Biochemist: The target is a GNAT family acetyltransferase from Microvirga, or possibly one domain of it.

Target sequence: MMIEIGVLEPHETNTAVALWRKVNLTRPWNDPYADIELALKTPLSTVLVGRLNGGVVATAMIGSDGHRAWVYYLGIDPSIQGQGLGRKMMEACEAWASERDVRKIQLMVRNDNLSVREFYKSLGYDLSEVVVLSRWLDDNSKELERRALADRR

Starting binder sequence: EEIVKFKLEFSNPKKEQLAKEYAESKNPSKEAKEFAEKLAKRYIKRLSPDDNFEIKYKDGAVILIFRKKR

Structure prediction before any mutation:
């Protein structure tokens, strides 16, 4: 079994987005293709993929805001979950950040997602005693989120 | 045997040079050896005595390779 972790290449974009859809990482208010493009062209950010025998089976978007590193879009194909690839992807993100002199890596998990919280705890991540406050900077995204939350009722 | 590869990008050219030296030289400098060991520990925090790492330089890319016993 061979696992390769490296930067997403352009021909792999459709596979990464398909994986995100499969594992429910897409949202109506985010365009995953635009998110990949922005991450790849933005200094101090990128998209890492995990390849099993040359095929993309994992992703992690990793970047720095000049202070902390942040992870988004950690996705693992269900067919290979439970084989430690999530740990390997996070170790790659940590190494990416450390090589760029960032001293802390962070991510956000929904409060009610206990299994994901336990995953990160098992990797040595601590719960920070803060809340995240946010505001949409464009009205279209705000409306898309409002509609999506109303439909979940 | 499990093979884990990391295809690396570096924040500065000196680090890429050290990795290339380690990969290609028969007698890498002390600085290149120390860099390579530090780099490997960032990606795999613990190696057993039967686990080894290797660095290759191929087509302008640095590849860090771990071969793990099951």
């Amino acid at each position: 079994m061979m696992i390769e972790i490296g930067v997403l290449e352009p021909h792999e974009t459709n596979t990464a987005v398909a994986l995100w859809r499969k594992v429910n990482l897409t949202r109506p208010w985010n365009d995953p293709y635009a998110d990949i493009e922005l991450a790849l062209k933005t200094p101090l950010s990128t998209v890492l993929v995990g390849r099993l025998n040359g095929g993309v089976v994992a992703t992690a978007m990793i970047g720095s805001d000049g202070h902390r590193a942040w992870v988004y879009y950690l996705g693992i194909d269900p067919s290979i979950q439970g084989q430690g690839l999530g740990r390997k992807m996070m170790e790659a993100c940590e190494a990416w950040a450390s090589e760029r002199d960032v001293r802390k890596i962070q991510l956000m998990v929904r409060n009610d997602n206990l299994s994901v919280r336990e995953f990160y705890k098992s990797l040595g991540y601590d719960l920070s005693e803060v809340v995240v406050l946010s505001r949409w900077l464009d009205d279209n995204s705000k409306e898309l989120e409002r509609r999506a939350l109303a439909d979940r009722r | 045997e499990e093979i884990v590869k990391f295809k690396l990008e570096f924040s500065n050219p000196k680090k890429e040079q050290l990795a290339k030296e380690y990969a290609e030289s028969k007698n890498p400098s002390k600085e290149a050896k120390e860099f390579a060991e530090k780099l490997a520990k960032r990606y795999i925090k613990r190696l057993s005595p039967d686990d080894n790492f290797e660095i290759k330089y191929k087509d302008g890319a640095v590849i860090l390779i771990f071969r793990k016993k099951r």

All structures and binding effects here are computed predictions rather than measurements.

What verdict would you give the binder edits p.Ser11Lys and p.Tyr43Val?

Structural biologist: Unfavourable; predicted binding goes down. Loop residue Ser11 hydrogen-bonds to target Glu99, whereas lysine sits by target Arg100, which may repel it. In the binder's second helix, Tyr43 covers target Ala92 and Ala95, but the smaller valine reaches only Ala95. The starting binder remains our working design.

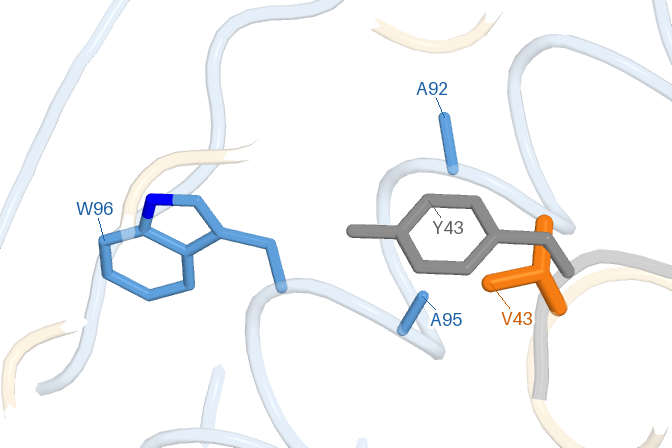
Binder edit p.Tyr43Val by target Ala92, Ala95 and Trp96, with the old side chain gray, the new one orange and target residues blue. Each close-up shows one of several predicted models, with close polar atoms joined by dashes; the text counts only contacts that most of the models share.

Biochemist: Rate p.Glu1Arg, p.Glu9Leu and p.Arg42Gln together.

Structural biologist: Harmful to binding, the predictions suggest. Binder positions 1 and 9 keep their contacts. The likelier cost is in the second helix, where the long Arg42 lies against target Ala95 and Ser98, while the shorter glutamine only grazes that surface.

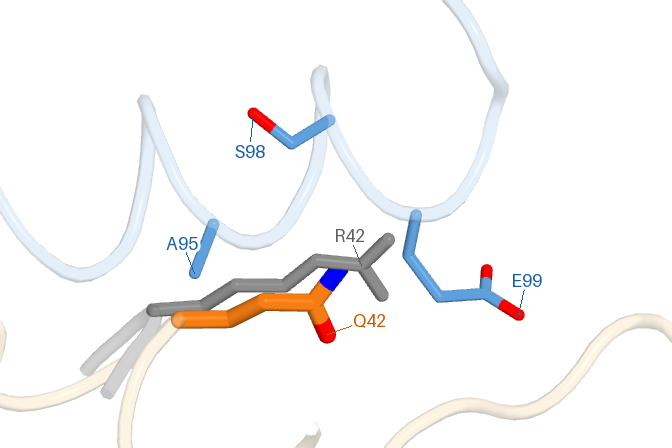
Binder edit p.Arg42Gln with target Ala95, Ser98 and Glu99.

Biochemist: Do p.Phe10Glu and p.Lys45Arg favour binding or disfavour it?

Structural biologist: They disfavour it in the model. Arg45 preserves the lysine's salt bridge to target Glu94. But the binder's loop trades a phenylalanine resting on target Glu99 for a like charge beside it. Repulsion may explain why nearby hydrogen bonds to the target's Glu99 and Arg100 also disappear.

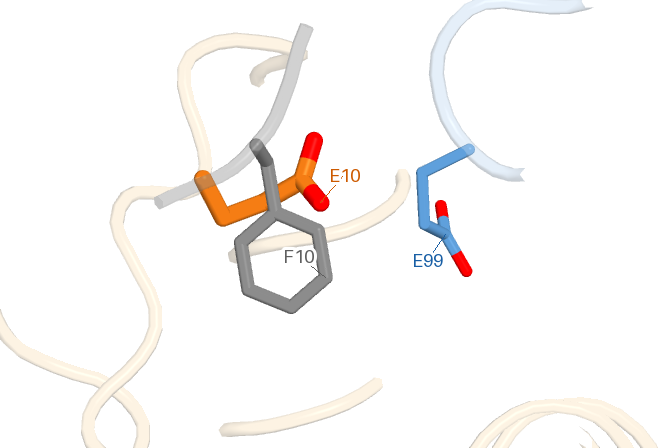
Binder edit p.Phe10Glu beside target Glu99.

Biochemist: Do p.Ile3Phe, p.Lys5Ile and p.Arg42Gln leave binding intact?

Structural biologist: No, they are predicted to impair it. Binder positions 3 and 5, in the first strand, keep their backbone pairing with target Met1, Ile3 and Ile5, along with their side-chain contacts. Gln42 again makes only glancing contact with the target helix, though removing a positive charge near target Glu4 could also matter.

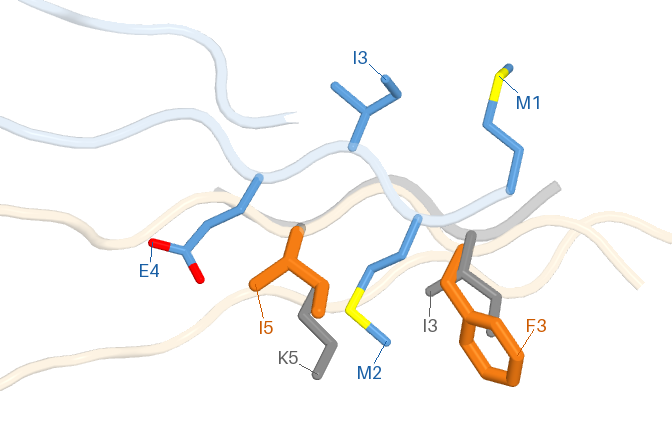
Binder edits p.Lys5Ile and p.Ile3Phe along target Met1, Met2, Ile3 and Glu4.

Biochemist: What is your verdict on p.Arg42Tyr with p.Lys45Phe?

Structural biologist: Unfavourable; computed binding falls. Tyr42 retains the arginine's contacts and adds target Glu99, but Phe45 gives up the salt bridge to target Glu94 and finds no lasting partner. Removing two positive charges probably suits this glutamate-rich helix poorly.

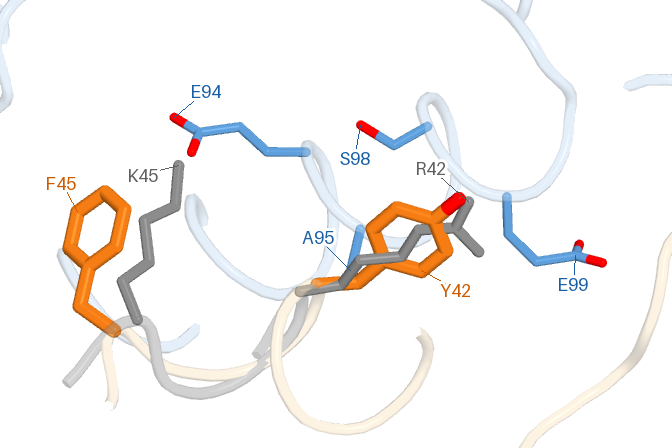
Binder edits p.Arg42Tyr and p.Lys45Phe facing target Glu94, Ala95, Ser98 and Glu99.

Biochemist: How do you rate p.Glu2Arg with p.Ser11Asp?

Structural biologist: Neutral, most likely, for predicted binding. Binder position 2 loses its contact with target Met1 and its salt bridge to Lys88, and position 11 loses its hydrogen bonds to target Glu99. Those interactions may be dispensable, or offset by binder Arg42 settling against that glutamate. The working design stays unchanged.

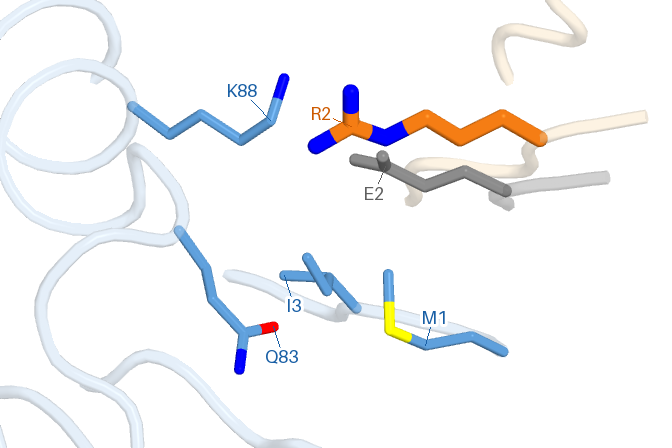
Binder edit p.Glu2Arg near target Met1, Ile3, Gln83 and Lys88.

Biochemist: Do p.Lys7Tyr and p.Leu8His favour or disfavour binding?

Structural biologist: They favour it, by prediction. Tyr7 sacrifices a salt bridge to target Glu9, but keeps the backbone bond to target Ile5 and lays its ring over Gly6 and Val7. Next along the binder strand, Leu8 has no stable partner, whereas histidine touches and hydrogen-bonds to target Glu99. Either edit could be responsible, and this mutant becomes the working design.

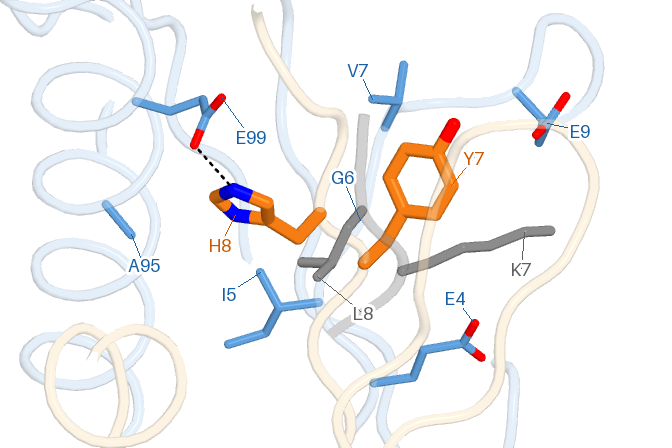
Binder edits p.Lys7Tyr and p.Leu8His with target Glu4 through Val7, Glu9, Ala95 and Glu99.

Biochemist: Does binding stay intact with p.Lys5Asp, p.Phe10Ile and p.Arg70Leu?

Structural biologist: No, predicted binding drops sharply, and the mutant has no reliable placement on the target. Binder Phe10 and Arg70 only brush the target in the working design, while Lys5 lies against target Met2 and Glu4. I suspect the aspartate, an acid placed next to an acid in the middle of the paired strand.

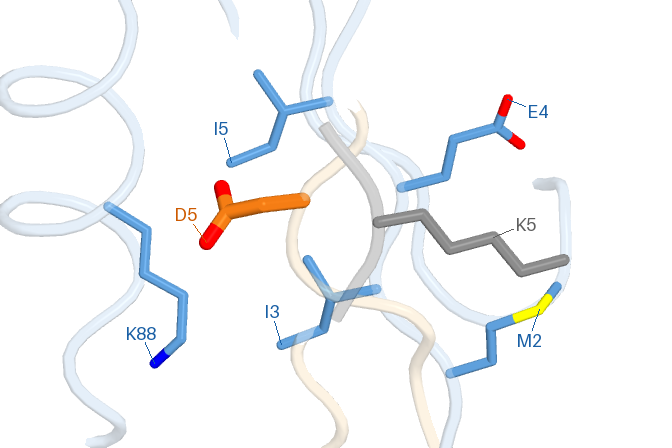
Binder edit p.Lys5Asp, overlaid on the earlier design's pose, with target Met2 through Ile5 and Lys88.

Biochemist: Your verdict on p.Glu9Asp plus p.Tyr43Asp?

Structural biologist: Very unfavourable; modelled binding falls steeply, with no trustworthy bound arrangement. Binder Glu9 has little contact to lose. Tyr43, however, covers target Ala92 and Ala95, and a short, charged aspartate is probably a poor substitute on that nonpolar patch.

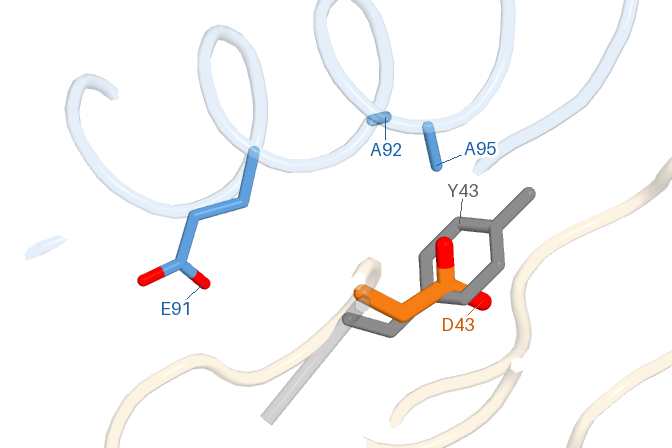
Binder edit p.Tyr43Asp by target Glu91, Ala92 and Ala95.

Biochemist: Rate the combination of p.Glu9Tyr, p.Ser11Ala and p.Arg46His.

Structural biologist: Beneficial, most likely, in the predictions. Where binder Glu9 only skims the target, tyrosine lies over target Gly6 and Val7, hydrogen-bonds to the Val7 backbone, and bonds through its own backbone to Arg100. Ala11 loses the serine's side-chain bonding but keeps a backbone bond to target Glu99, which binder Asn12 now also engages. Position 46 stays clear of the target. The better-seated loop plausibly explains the gain, and all three edits enter the working design.

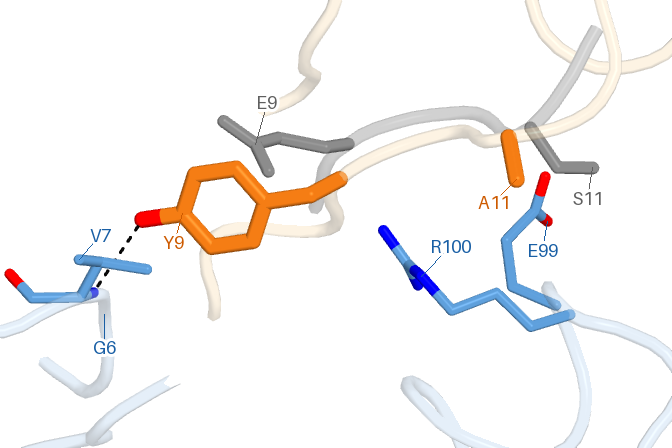
Binder edits p.Glu9Tyr and p.Ser11Ala with target Gly6, Val7, Glu99 and Arg100.

Biochemist: Do p.Glu1Gln and p.Lys5Glu favour binding or work against it?

Structural biologist: They strongly disfavour it in the model, leaving no dependable pose. Binder Glu1 holds target Met1 through its backbone, which glutamine could also do. That points to position 5, where an acid again replaces the lysine beside target Glu4.

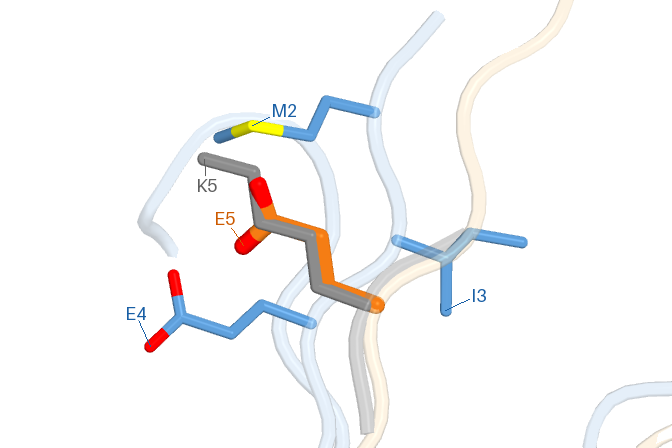
Binder edit p.Lys5Glu, overlaid on the earlier design's pose, with target Met2, Ile3 and Glu4.

Biochemist: Is binding left intact by p.Tyr7Lys, p.Tyr9Phe and p.Tyr43Arg?

Structural biologist: No, it is predicted to suffer badly, and the binder cannot be placed with confidence. The edits remove the ring over target Glu4 and Gly6, the hydroxyl that probably bonds to target Val7, and the ring over target Ala92 and Ala95. Arginine may suit those alanines poorly, but this mutant cannot separate the effects.

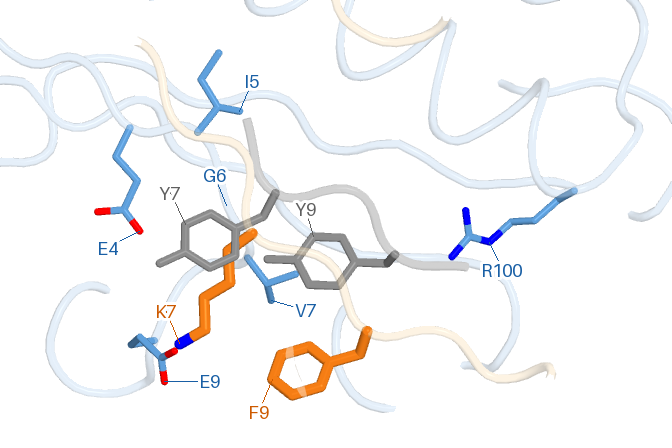
Binder edits p.Tyr7Lys and p.Tyr9Phe with target Glu4 through Val7, Glu9 and Arg100.

Biochemist: What verdict do p.Lys5Leu and p.Tyr43Phe get?

Structural biologist: Unfavourable; expected binding goes down. Leu5 reproduces the lysine's contacts but lacks its charge near target Glu4. Phe43 still meets target Ala95 but loses Ala92, so even the tyrosine's hydroxyl may matter to the fit.

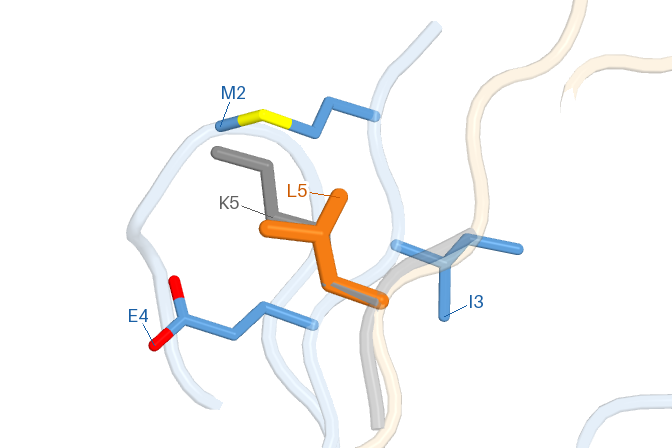
Binder edit p.Lys5Leu with target Met2, Ile3 and Glu4.

Biochemist: How would you rate p.Tyr7Lys with p.Tyr9Glu?

Structural biologist: Most likely neutral for computed binding. Lys7 keeps only the backbone bond to target Ile5, and binder Glu9 makes just fleeting contact. New salt bridges, from binder Lys15 to target Asp101 and binder Arg42 to target Glu94, may compensate, although those residues lose other interactions. The tyrosines stay in the working design, but they do not look indispensable.

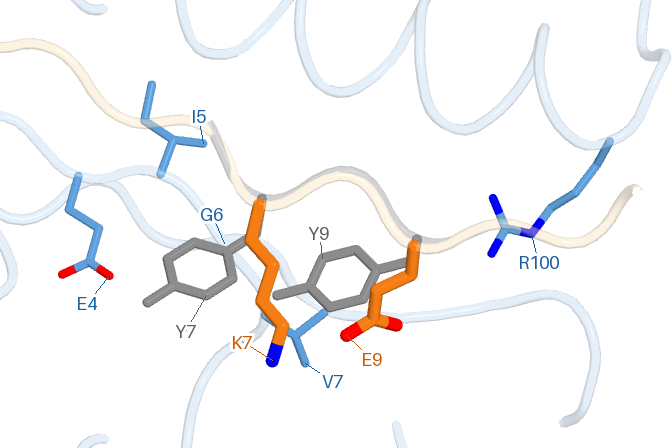
Binder edits p.Tyr9Glu and p.Tyr7Lys with target Glu4 through Val7 and Arg100.

Biochemist: Do p.Lys5Thr, p.Tyr9Phe and p.Arg42Ser favour binding or disfavour it?

Structural biologist: They disfavour it heavily, by prediction. Thr5 maintains the strand pairing but no longer reaches target Met2. Phe9 still touches target Val7 but loses Gly6 and the hydrogen bonds to Val7 and Arg100. Ser42 hardly reaches target Ala95 and drops the bond to Ser98. Losses across strand, loop and helix probably add up.

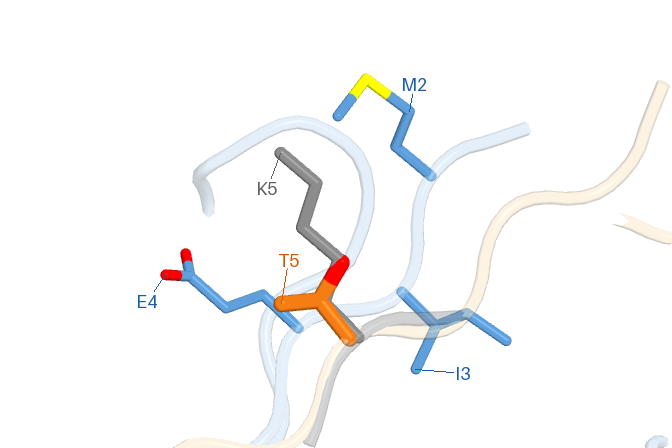
Binder edit p.Lys5Thr with target Met2, Ile3 and Glu4.

Biochemist: Do p.Asp50Tyr and p.Ala61Lys leave binding intact?

Structural biologist: Yes, and they are predicted to improve it. Neither original residue has a lasting target contact. Tyr50, in a loop, just brushes target Lys88, and Lys61, in the third strand, stays out of contact. Binder Tyr9 gains target Trp96 while some other interactions fade, so the contacts do not really explain the gain. Both edits join the working design.

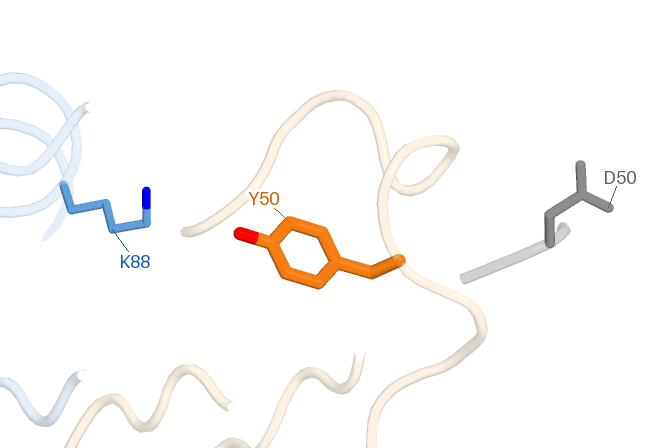
Binder edit p.Asp50Tyr near target Lys88, with the old binder overlaid on the new pose.

Biochemist: What is the verdict on p.Glu1Ile, p.Ile3Pro and p.Lys5Arg?

Structural biologist: Unfavourable; predicted binding declines. Arg5 keeps the lysine's contacts, and Ile1 swaps a backbone bond to target Met1 for side-chain contact with the target's Met1, Ile3 and Gln83. Proline has no amide hydrogen to donate, and position 3 also loses its backbone bond to that methionine. The end of the paired strand probably frays.

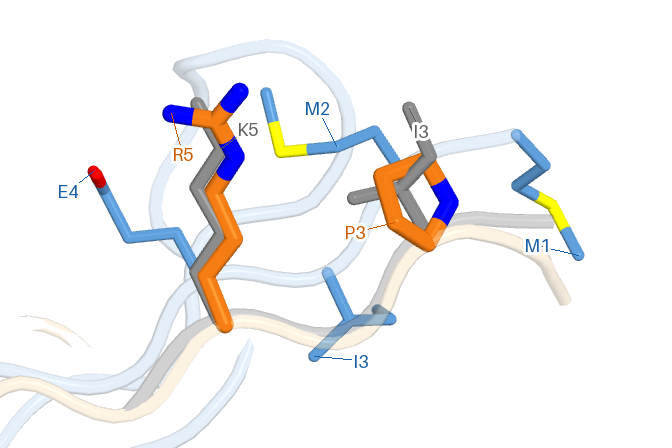
Binder edits p.Lys5Arg and p.Ile3Pro along target Met1 through Glu4.

Biochemist: Rate p.Glu2Trp, p.Ile3Phe and p.Phe10Glu as a set.

Structural biologist: Very harmful in the predictions, with no credible docked pose. Bulky rings replace the binder residues lying against target Met1 and Met2, and may crowd the strand. Glu10 again puts an acid where phenylalanine meets target Glu99. Any of these could contribute.

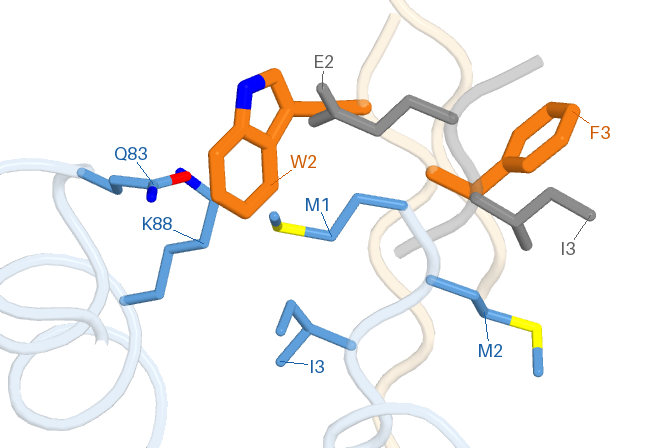
Binder edits p.Ile3Phe and p.Glu2Trp with target Met1, Met2, Ile3, Gln83 and Lys88.

Biochemist: Do p.Glu2Arg, p.Phe6Tyr and p.His8Arg favour or disfavour binding?

Structural biologist: They greatly disfavour it in the model, which finds no convincing complex. Arg2 appears in an earlier neutral mutant, so suspicion falls on the others. Binder Phe6 nestles among target Ile5, Lys88 and Ala92, where an added hydroxyl may not fit, and arginine may be too long to copy the histidine's bond to target Glu99.

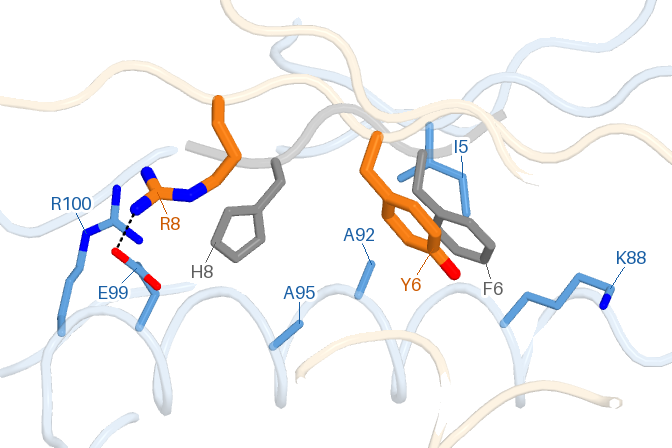
Binder edits p.His8Arg and p.Phe6Tyr with target Ile5, Lys88, Ala92, Ala95, Glu99 and Arg100.

Biochemist: Which design comes out best overall?

Structural biologist: The working design, carrying p.Lys7Tyr, p.Leu8His, p.Glu9Tyr, p.Ser11Ala, p.Arg46His, p.Asp50Tyr and p.Ala61Lys. Its predicted binding is far better than the starting binder's, and its interface is modelled with confidence.

Final sequence: EEIVKFYHYFANPKKEQLAKEYAESKNPSKEAKEFAEKLAKRYIKHLSPYDNFEIKYKDGKVILIFRKKR

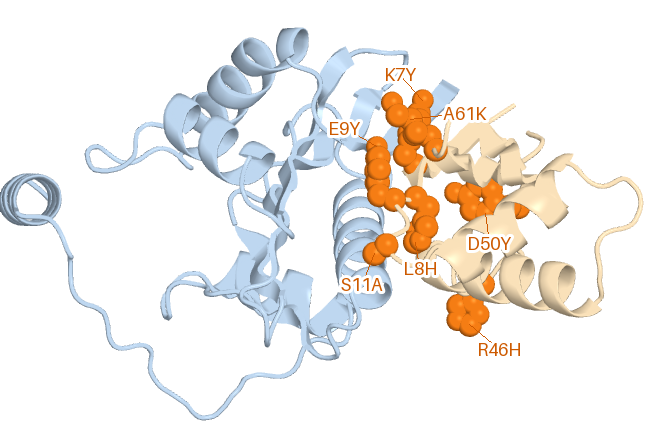
The whole final complex, with the target pale blue, the binder pale orange and side chains that differ from the start as orange spheres.

Biochemist: So what does this target want from a binder?

Structural biologist: The predictions favour a strand that pairs with the target's Met1, Ile3 and Ile5 through the backbone of binder positions 1, 3, 5 and 7. Along it they favour Ile3, a long, positive Lys5 beside target Glu4, and a nonpolar Phe6 between the target's strand and helix. Binder Tyr7 and Tyr9 cover the area around target Gly6, though reverting both is about neutral.

At the target helix, they favour binder His8 hydrogen-bonding to Glu99, Phe10 resting on it, and a small residue at 11 in a loop whose backbone also engages it. Binder Arg42 and Tyr43 supply the reach and the ring to cover the target's Ala92, Ala95 and Ser98.

They argue against acids at binder positions 5, 10 and 43, proline in the pairing strand, shorter side chains at 42, and replacing Tyr43. Every mutant combines edits, so these preferences for single positions remain inferences.